The surface this binder covers is a strongly basic face of its target, the DUF4258 domain-containing protein from the PVC group of bacteria. Arginines and lysines crowd the strands there, beside a proline-bearing stretch and a loop with small residues. The binder is an antibody Fv, with a heavy chain (VH) and a light chain (VL). Nothing here has been measured in a laboratory: structures and outcomes alike are computed.

Target sequence: MRRETRSTPSKPINISGHARFEMRRRGIQQVEIERVVRSPEQVLPSRKGRDIYQSRIGARAGLLLRVIVKEAATAYHVVTAYKTSKIAKYWKPS

Starting binder, the first parent sequence: VH: EVKLEESGGGLVQPGGSMKLSCAASGFSIIDEGMDWVRQSPEKGLEWVAEIDAGVDGYATNYAESVKGRFTISRDDSRSVVYLQMNNLKPEDTGIYYCTGLGFAYWGQGTTLTVSS VL: DIVLTQSPASLAVSLGQRATISCRASESILEDIRNYLNWFQQKAGQPPKFLIYAGSKRLSGVPARFSGSGSGTDFSLIIHPVEEDDTAVYFCQQYLRLPLTFGGGTKLEIK

Computed backbone of the complex, before any changes:
């Protein structure tokens, strides 16, 4: 079974032109997007087969970064992203 | 707290018009597509209309049964979605729900009754 | 239009037992890696509450006793163990193609 195992490559993250525009306007770094897409604290459904990947960010976890993603077999497609201060009121307990 | 609140329902005669509003609080709708879904005992849950966010060009789509009579619109600065309903028919009777975030949030609904 | 047929129309299940609700799509709603099927719970006098998306993924806060399975055209919502609070009507919905469509509902009663 393990004689010729290949490491599973990370699925590429493809950031749309619209998402890059919003990242510049909203002060969102590519590393923040990649971190949230690779290891989100929560994933919620969205429309059109998209999901919202979200994590708390910042020095005191004062912001929630929300990344709208359409996951395909070949890539994660980042559609848009934004930050919000309305974190704990927005999501989840569990 | 995220909330959606519909208003504007009531009793109207066939052929009449009504405008529903959906106010979002606790979040901005600027990056969210929104939908109207109605419910009646005869037809159950029925998708009525959608309006996309700016990332998708604010595109609108309608169920065939309401196309040409209903218009969905949005005011992102006020976080409100509207449904203008013209030439109303008895079969439009039902509870109208505003829903968003991929159907994760639903309002409590507003009741429309189309009856002579 | 993609027609969703739910069965049974109603069922009564003893507390602690297993409830299985079926949803069949008139054509496949699997595209790429996603099944475009949602499950909702609706209690009397309330709007629908979202339970399961993508055929099998629970929303945050939905108890683990709710699970979704199936792919393509055949899907199931499974509730195990059933609790009194689960008395409701359950709907499936497809969101692959417009018009978005819902199943006719399955009424679950607890005895």
């Amino acid at each position: 079974m393990r004689r010729e195992t290949r490491s599973t490559p990370s699925k590429p993250i493809n950031i749309s032109g619209h998402a890059r525009f919003e990242m510049r306007r909203r002060g969102i770094q590519q590393v923040e997007i990649e971190r949230v897409v690779r290891s989100p604290e929560q994933v919620l459904p969205s429309r059109k087969g998209r999901d919202i990947y979200q994590s708390r960010i910042g020095a005191r976890a004062g912001l929630l970064l929300r990344v709208i993603v359409k996951e395909a077999a070949t890539a994660y497609h980042v559609v848009t992203a934004y930050k919000t201060s309305k974190i704990a009121k927005y999501w989840k307990p569990s | 707290e995220v909330k959606l609140e519909e208003s504007g329902g009531g009793l109207v005669q066939p052929g009449g018009s009504m405008k529903l509003s959906c106010a979002a609080s606790g979040f901005s709708i600027i990056d969210e597509g929104m939908d109207w879904v109605r419910q009646s005992p005869e037809k159950g849950l029925e998708w009525v209309a959608e309006i996309d966010a700016g990332v998708d060009g604010y595109a609108t789509n309608y169920a065939e049964s309401v196309k040409g009579r209903f218009t969905i619109s949005r005011d992102d600065s006020r976080s409100v979605v509207y449904l203008q309903m013209n030439n109303l028919k008895p079969e439009d009777t039902g509870i109208y729900y505003c829903t968003g975030l991929g159907f994760a949030y639903w309002g409590q609904g507003t009741t429309l009754t189309v009856s002579s | 239009d993609i027609v969703l047929t739910q069965s049974p129309a109603s069922l009564a299940v003893s507390l602690g037992q297993r409830a299985t609700i079926s949803c069949r799509a008139s054509e496949s709603i699997l595209e790429d890696i996603r099944n475009y099927l949602n499950w909702f719970q609706q209690k009397a006098g309330q709007p629908p509450k979202f339970l399961i998306y993508a055929g099998s993924k629970r929303l945050s806060g939905v108890p683990a006793r709710f699970s979704g399975s199936g792919s393509g055209t055949d899907f199931s919502l499974i509730i195990h163990p059933v609790e009194e609070d689960d008395t409701a009507v359950y709907f499936c919905q497809q969101y692959l193609r417009l018009p978005l469509t819902f199943g006719g509902g399955t009424k679950l009663e607890i005895k």

Residues are numbered sequentially along each chain. In the starting model, VH brings mostly acids: D35, E50 and D52 form salt bridges with target R47, D56 with R50, and D31 with R26, while V55 packs on H18 and V79. VL brings a mixture. Its D32, I33, R34 and Y36 line up along target G49, D51, E71, A72 and A73; F50, Y53 and L59 rest on P45; and S60 touches K92.

Problem: True or false: D to T at position 32 plus Y to M at position 36, both in CDR-L1 of VL, would cost the binder some of its predicted binding to the target.

Solution: True; a large loss is predicted, and the parent sequence stands. In the parent, D32 packs on target A72 and A73 and its side chain hydrogen-bonds to the backbone of A73, while Y36 packs on G49. The mutant yields no pose that can be trusted, so its new contacts are unknown. One likely factor is that M36 has no aromatic ring to offer G49, but the two substitutions are not separated.

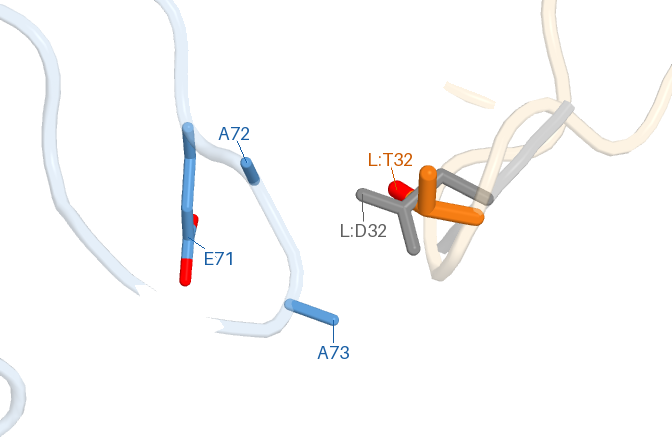
VL D32T, with the old side chain in gray, the new one in orange and target residues E71, A72 and A73 in blue. Each close-up shows one of several predicted models, with close polar atoms joined by dashes; some don't hold up in repeat predictions, and the text doesn't count them.

Problem: Say whether Y to R at position 36 (CDR-L1) plus L to S at position 59 (CDR-L2), both in VL, raises predicted binding.

Solution: It doesn't; it is predicted to lower it greatly, so the parent sequence is kept. Y36 packs on target G49 and L59 on P45, and the model cannot place the mutant reliably. R36 probably brings an unwelcome positive charge close to target K48, R50 and K70. S59, changed at the same time, may share the blame.

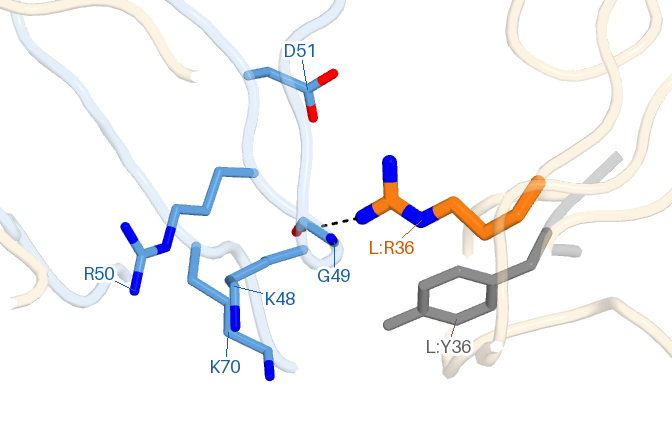
VL Y36R beside target residues K48, G49, R50, D51 and K70.

Problem: Should I expect Y to R at position 105 in CDR-H3 of VH, together with I to N at position 33 in CDR-L1 of VL, to boost predicted binding?

Solution: No, expect a steep predicted decline; the parent sequence is unchanged. Y105 has no steady contact with the target, whereas I33 packs on E71 and A73. No dependable pose emerges for the mutant. Polar N33 is presumably a poorer partner for A73 than the apolar isoleucine, though R105 cannot be ruled out as a cause.

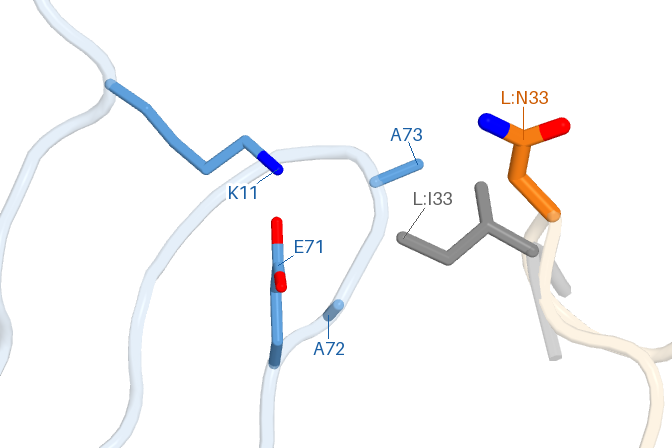
VL I33N near target residues K11, E71, A72 and A73.

Problem: Which direction does the predicted affinity for the target move with I to T at position 30 in CDR-H1 of VH and L to I at position 98 in CDR-L3 of VL?

Solution: Nowhere; it is predicted to stay put, and the parent sequence carries on. Neither position touches the target steadily, before or after. The only contact to go is the one between VL S60 and target K92. Side chains this far from the partner probably have little direct say in binding.

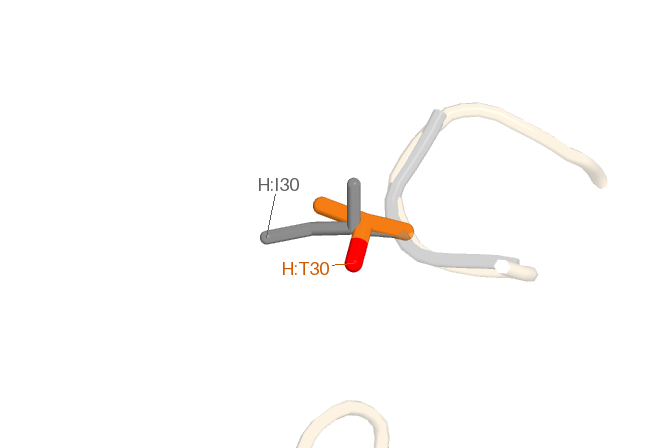
VH I30T, where no target residue lies close enough to be drawn.

Problem: Is predicted binding gained or reduced with G to W at position 26 in CDR-H1 of VH and R to D at position 34 in CDR-L1 of VL?

Solution: Reduced, and by a large predicted margin; the parent sequence remains. G26 makes no steady contact, but R34 packs on target G49, hydrogen-bonds to its backbone and forms a salt bridge with D51. The mutant has no reliable pose. D34 most likely repels D51, since both are negative, although the bulky W26 could also do harm.

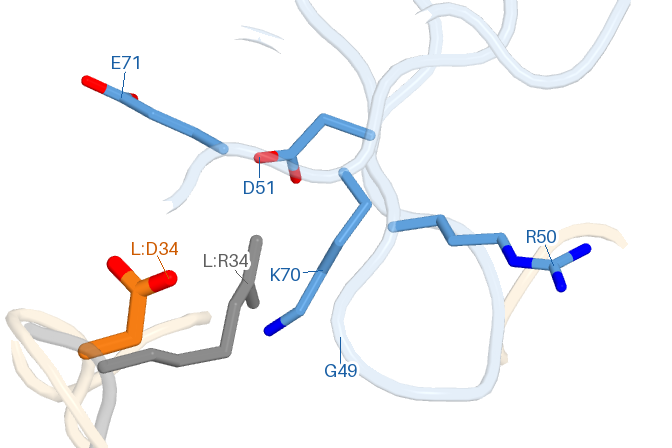
VL R34D with target residues G49, R50, D51, K70 and E71.

Problem: True or false: R to N at position 34 (CDR-L1) plus S to V at position 60 (CDR-L2), both in VL, would cost the binder some of its predicted binding to the target.

Solution: True; binding is predicted to fall sharply, and the parent sequence is retained. This mutant does have a modelled interface. N34 gives up G49 and D51 and instead hydrogen-bonds to the backbone of E71, while V60 still packs on K92 as S60 does. VL E31 gains a salt bridge with K70, but VH E50 loses its own with K48. The likeliest reason is that neutral N34 cannot replace the salt bridge to D51.

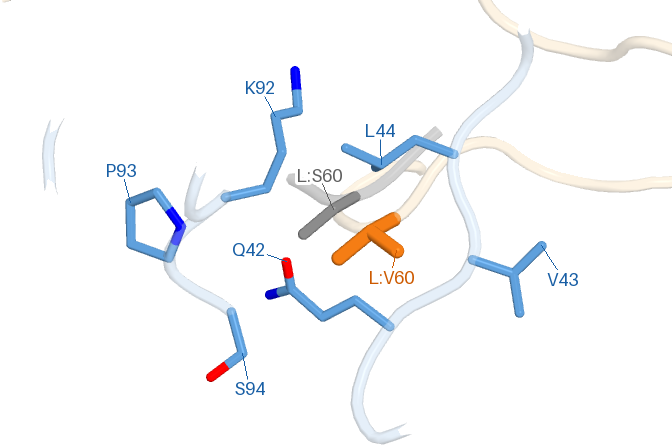
VL S60V with target residues Q42, V43, L44, K92, P93 and S94.

Problem: Say whether G to P at position 26 in CDR-H1 of VH, with D to V at position 32 in CDR-L1 of VL, raises predicted binding.

Solution: It doesn't; a large drop is predicted, and the parent sequence stays. G26 has no steady contact to lose. D32 packs on A72 and A73 and hydrogen-bonds to the backbone of A73, which V32 cannot do with its apolar side chain. That probably matters, but the mutant's pose is too uncertain to show it, and P26 may contribute.

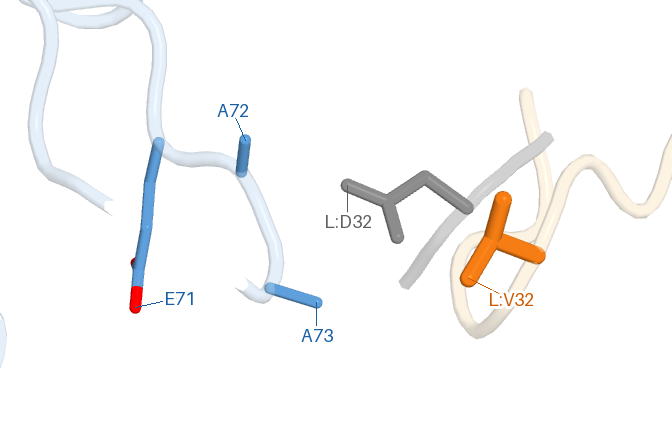
VL D32V, laid onto the parent's pose, with target residues E71, A72 and A73.

Problem: Should I expect D to A at position 35 in CDR-H1 of VH, together with Y to I at position 36 in CDR-L1 of VL, to boost predicted binding?

Solution: No, expect a marked predicted decline; the parent sequence holds. D35 forms a salt bridge with target R47, and Y36 packs on G49. The model finds no convincing arrangement for the mutant. I36 is apolar but not aromatic, which may be why it fails to stand in for tyrosine; the share due to A35 is unknown.

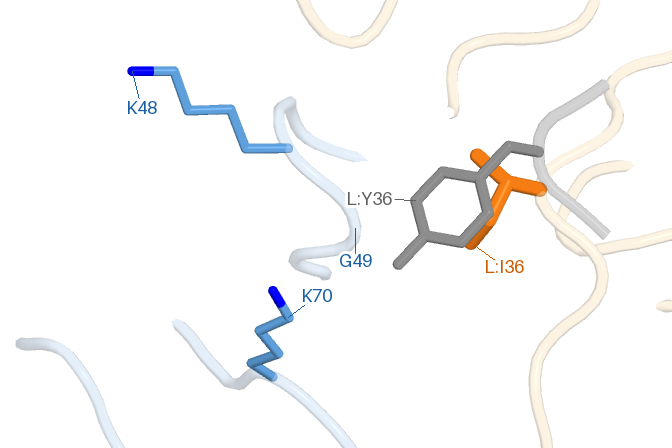
VL Y36I with target residues K48, G49 and K70.

Problem: Which direction does the predicted affinity for the target move with V to F at position 55 in CDR-H2 of VH and L to W at position 59 in CDR-L2 of VL?

Solution: Upward, by a clear predicted step, and this mutant becomes the new parent sequence. F55 keeps V55's packing on H18 and V79 and adds T80. W59 keeps P45 and adds K92. VH F27 loses Y90 and E50 loses K48, yet the balance is favorable, plausibly because the larger aromatic side chains cover more of the target. The pair shares the credit.

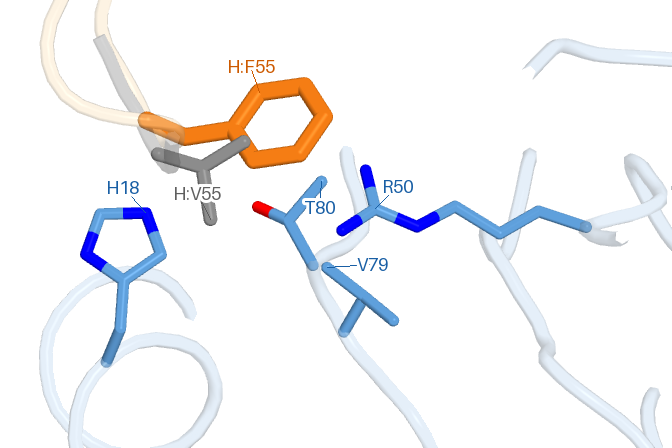
VH V55F with target residues H18, R50, V79 and T80.

Problem: Is predicted binding gained or reduced with M to D at position 34 in CDR-H1 of VH and Y to M at position 53 in the VL framework?

Solution: Neither; it is predicted to be about the same, so the parent sequence is not replaced. Position 34 only grazes R47 with either residue, and M53 packs on P45 just as Y53 does. Elsewhere, contacts to Y90 and I68 appear while others to H18, K92 and P45 go. These exchanges probably offset one another.

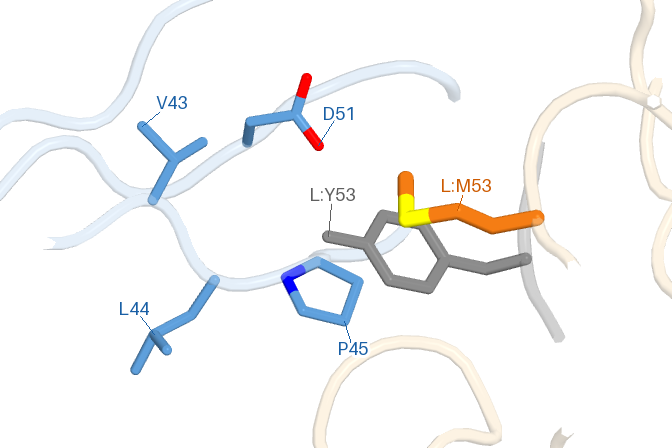
VL Y53M with target residues V43, L44, P45 and D51.

Problem: True or false: I to L at position 51 in CDR-H2 of VH, plus R to L at position 34 in CDR-L1 of VL, would cost the binder some of its predicted binding to the target.

Solution: True; much of it is predicted to be lost, and the parent sequence is kept. Position 51 makes only slight contact with R47 either way. L34 still packs on G49 but loses the hydrogen bond to its backbone and the salt bridge with D51. An uncharged side chain cannot pair with D51, the probable main cause. VH F55 also lets go of H18 and V79.

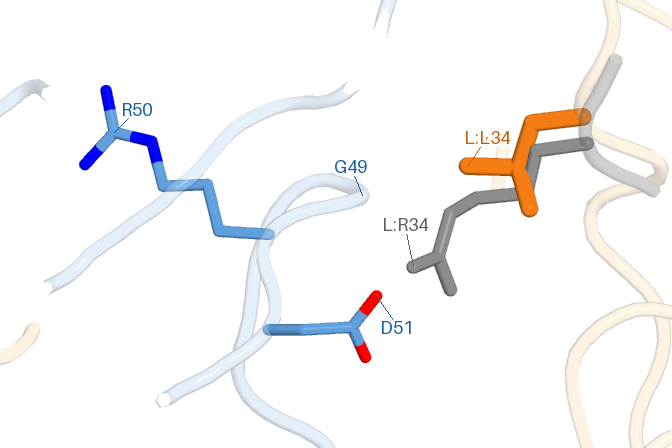
VL R34L with target residues G49, R50 and D51.

Problem: Say whether G to A at position 102 in CDR-H3 of VH, with Y to T at position 95 in CDR-L3 of VL, raises predicted binding.

Solution: It does, by a clear predicted margin, and the mutant becomes the parent sequence. G102 merely brushes S46 and R47, whereas A102 packs on P45 and S46. Y95 has only a faint contact with G49, and T95 has none that lasts. The added methyl group probably helps by giving P45 an apolar neighbor, but the effect of T95 is not isolated.

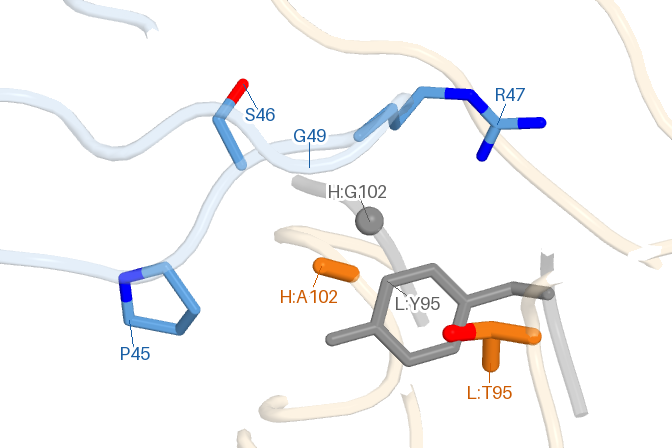
VH G102A and VL Y95T with target residues P45, S46, R47 and G49.

Problem: Should I expect G to V at position 33 plus D to N at position 35, both in CDR-H1 of VH, to boost predicted binding?

Solution: No, expect a severe predicted decline; the parent sequence stays. V33 packs on R47, which G33 hardly reaches, but N35 loses D35's salt bridge with that same arginine. VL S60 also loses K92. The bulk of V33 where glycine had been may be part of the trouble; the contacts alone do not divide the loss between the two.

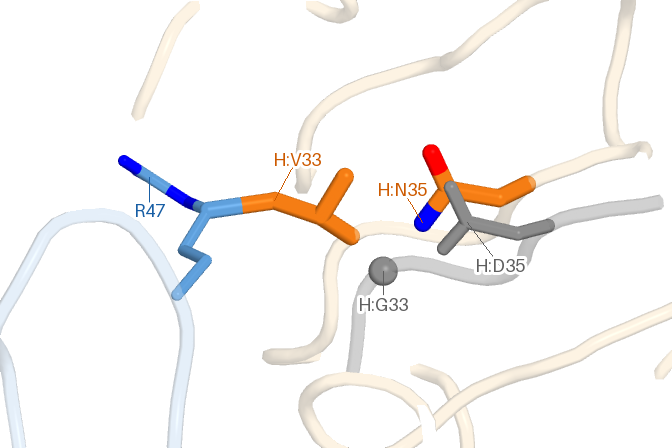
VH G33V and D35N with target residue R47.

Problem: Which direction does the predicted affinity for the target move with S to T at position 28 in CDR-H1 of VH and Y to F at position 36 in CDR-L1 of VL?

Solution: Nowhere; no real change is predicted, and the parent sequence continues. T28 keeps S28's packing on Y90 and adds a hydrogen bond to it. F36 packs on G49 as Y36 does, while S60 loses K92. F36 keeps the aromatic ring and drops only the hydroxyl, which suggests that the ring is the part that counts.

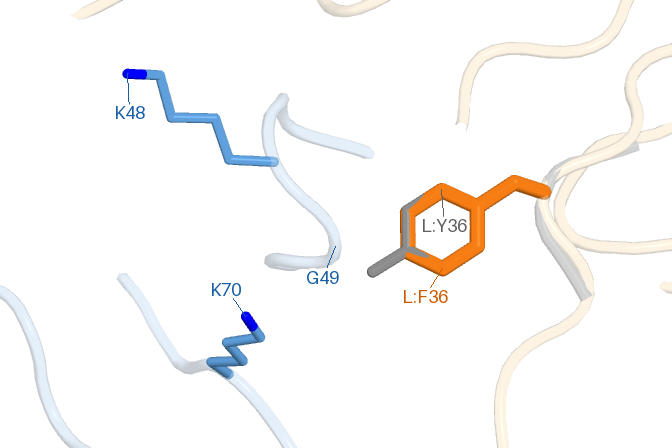
VL Y36F with target residues K48, G49 and K70.

Problem: Is predicted binding gained or reduced with G to A at position 26 plus D to H at position 31, both in CDR-H1 of VH?

Solution: Gained, by a clear predicted step, so the mutant becomes the parent sequence. H31 packs on Y82 as D31 does, and A26 touches A88 and K89 only lightly. Away from the substitutions, VH F55 adds I68 and VL E31 gains a salt bridge with K70. Those additions may account for the gain, but the direct contacts hardly explain it.

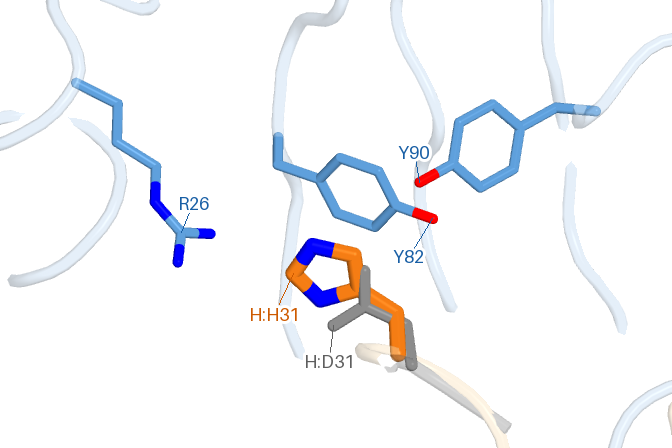
VH D31H with target residues R26, Y82 and Y90.

Problem: True or false: D to L at position 35 in CDR-H1 of VH, plus E to T at position 31 in CDR-L1 of VL, would cost the binder some of its predicted binding to the target.

Solution: False; binding is predicted to be retained at about the same level, and the parent sequence is not replaced. This is surprising, because L35 loses the salt bridge with R47 and T31 the one with K70. VH A102 does gain packing on R47, but the contacts do not fully explain so small an effect.

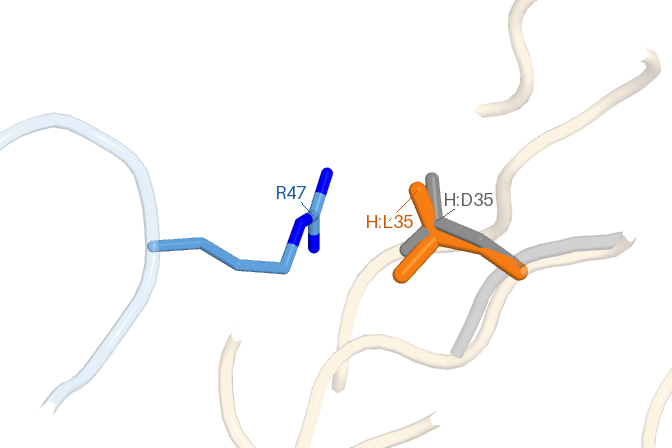
VH D35L with target residue R47.

The best design overall is therefore the parent sequence that carries F55, A102, A26 and H31 in VH, and W59 and T95 in VL. It is predicted to bind far better than the starting binder.

Final binder: VH: EVKLEESGGGLVQPGGSMKLSCAASAFSIIHEGMDWVRQSPEKGLEWVAEIDAGFDGYATNYAESVKGRFTISRDDSRSVVYLQMNNLKPEDTGIYYCTGLAFAYWGQGTTLTVSS VL: DIVLTQSPASLAVSLGQRATISCRASESILEDIRNYLNWFQQKAGQPPKFLIYAGSKRWSGVPARFSGSGSGTDFSLIIHPVEEDDTAVYFCQQTLRLPLTFGGGTKLEIK

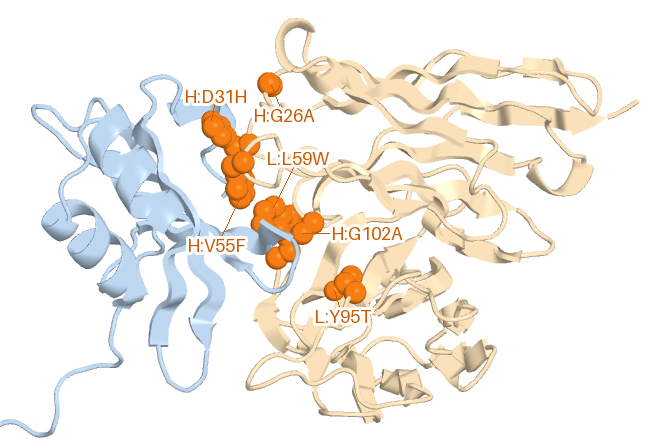
The whole final complex, with the target in pale blue, the binder in pale orange and the side chains that differ from the start as orange spheres.

What does this target want from a binder? The predictions favor a VL loop that fits closely around G49, D51 and A73. Position 34 wants arginine: aspartate, asparagine and leucine all accompany large losses. Position 36 wants an aromatic ring, since phenylalanine holds level while methionine, arginine and isoleucine do not. Position 32 seems to want aspartate, and position 33 an apolar side chain. Most of these substitutions are tested in pairs, so the lessons are strong hints, not proof.

Around P45 and the V79 strand, the predictions favor broad apolar or aromatic side chains: tryptophan at VL 59, phenylalanine at VH 55 and a small alanine at VH 102. VH acids suit the basic strand, and E50, D52 and D56 keep their salt bridges to R47 or R50 in the final model, though none of the three is itself tested. D35 is less certain, because leucine there is tolerated in one pairing while alanine and asparagine appear in failing ones.

What to avoid, on these predictions, is a negative charge facing D51, a positive charge at VL 36 among the target's own lysines and arginines, and a polar residue at VL 33. Tryptophan or proline at VH 26 and valine at VH 33 also look risky, though each is seen only alongside another substitution.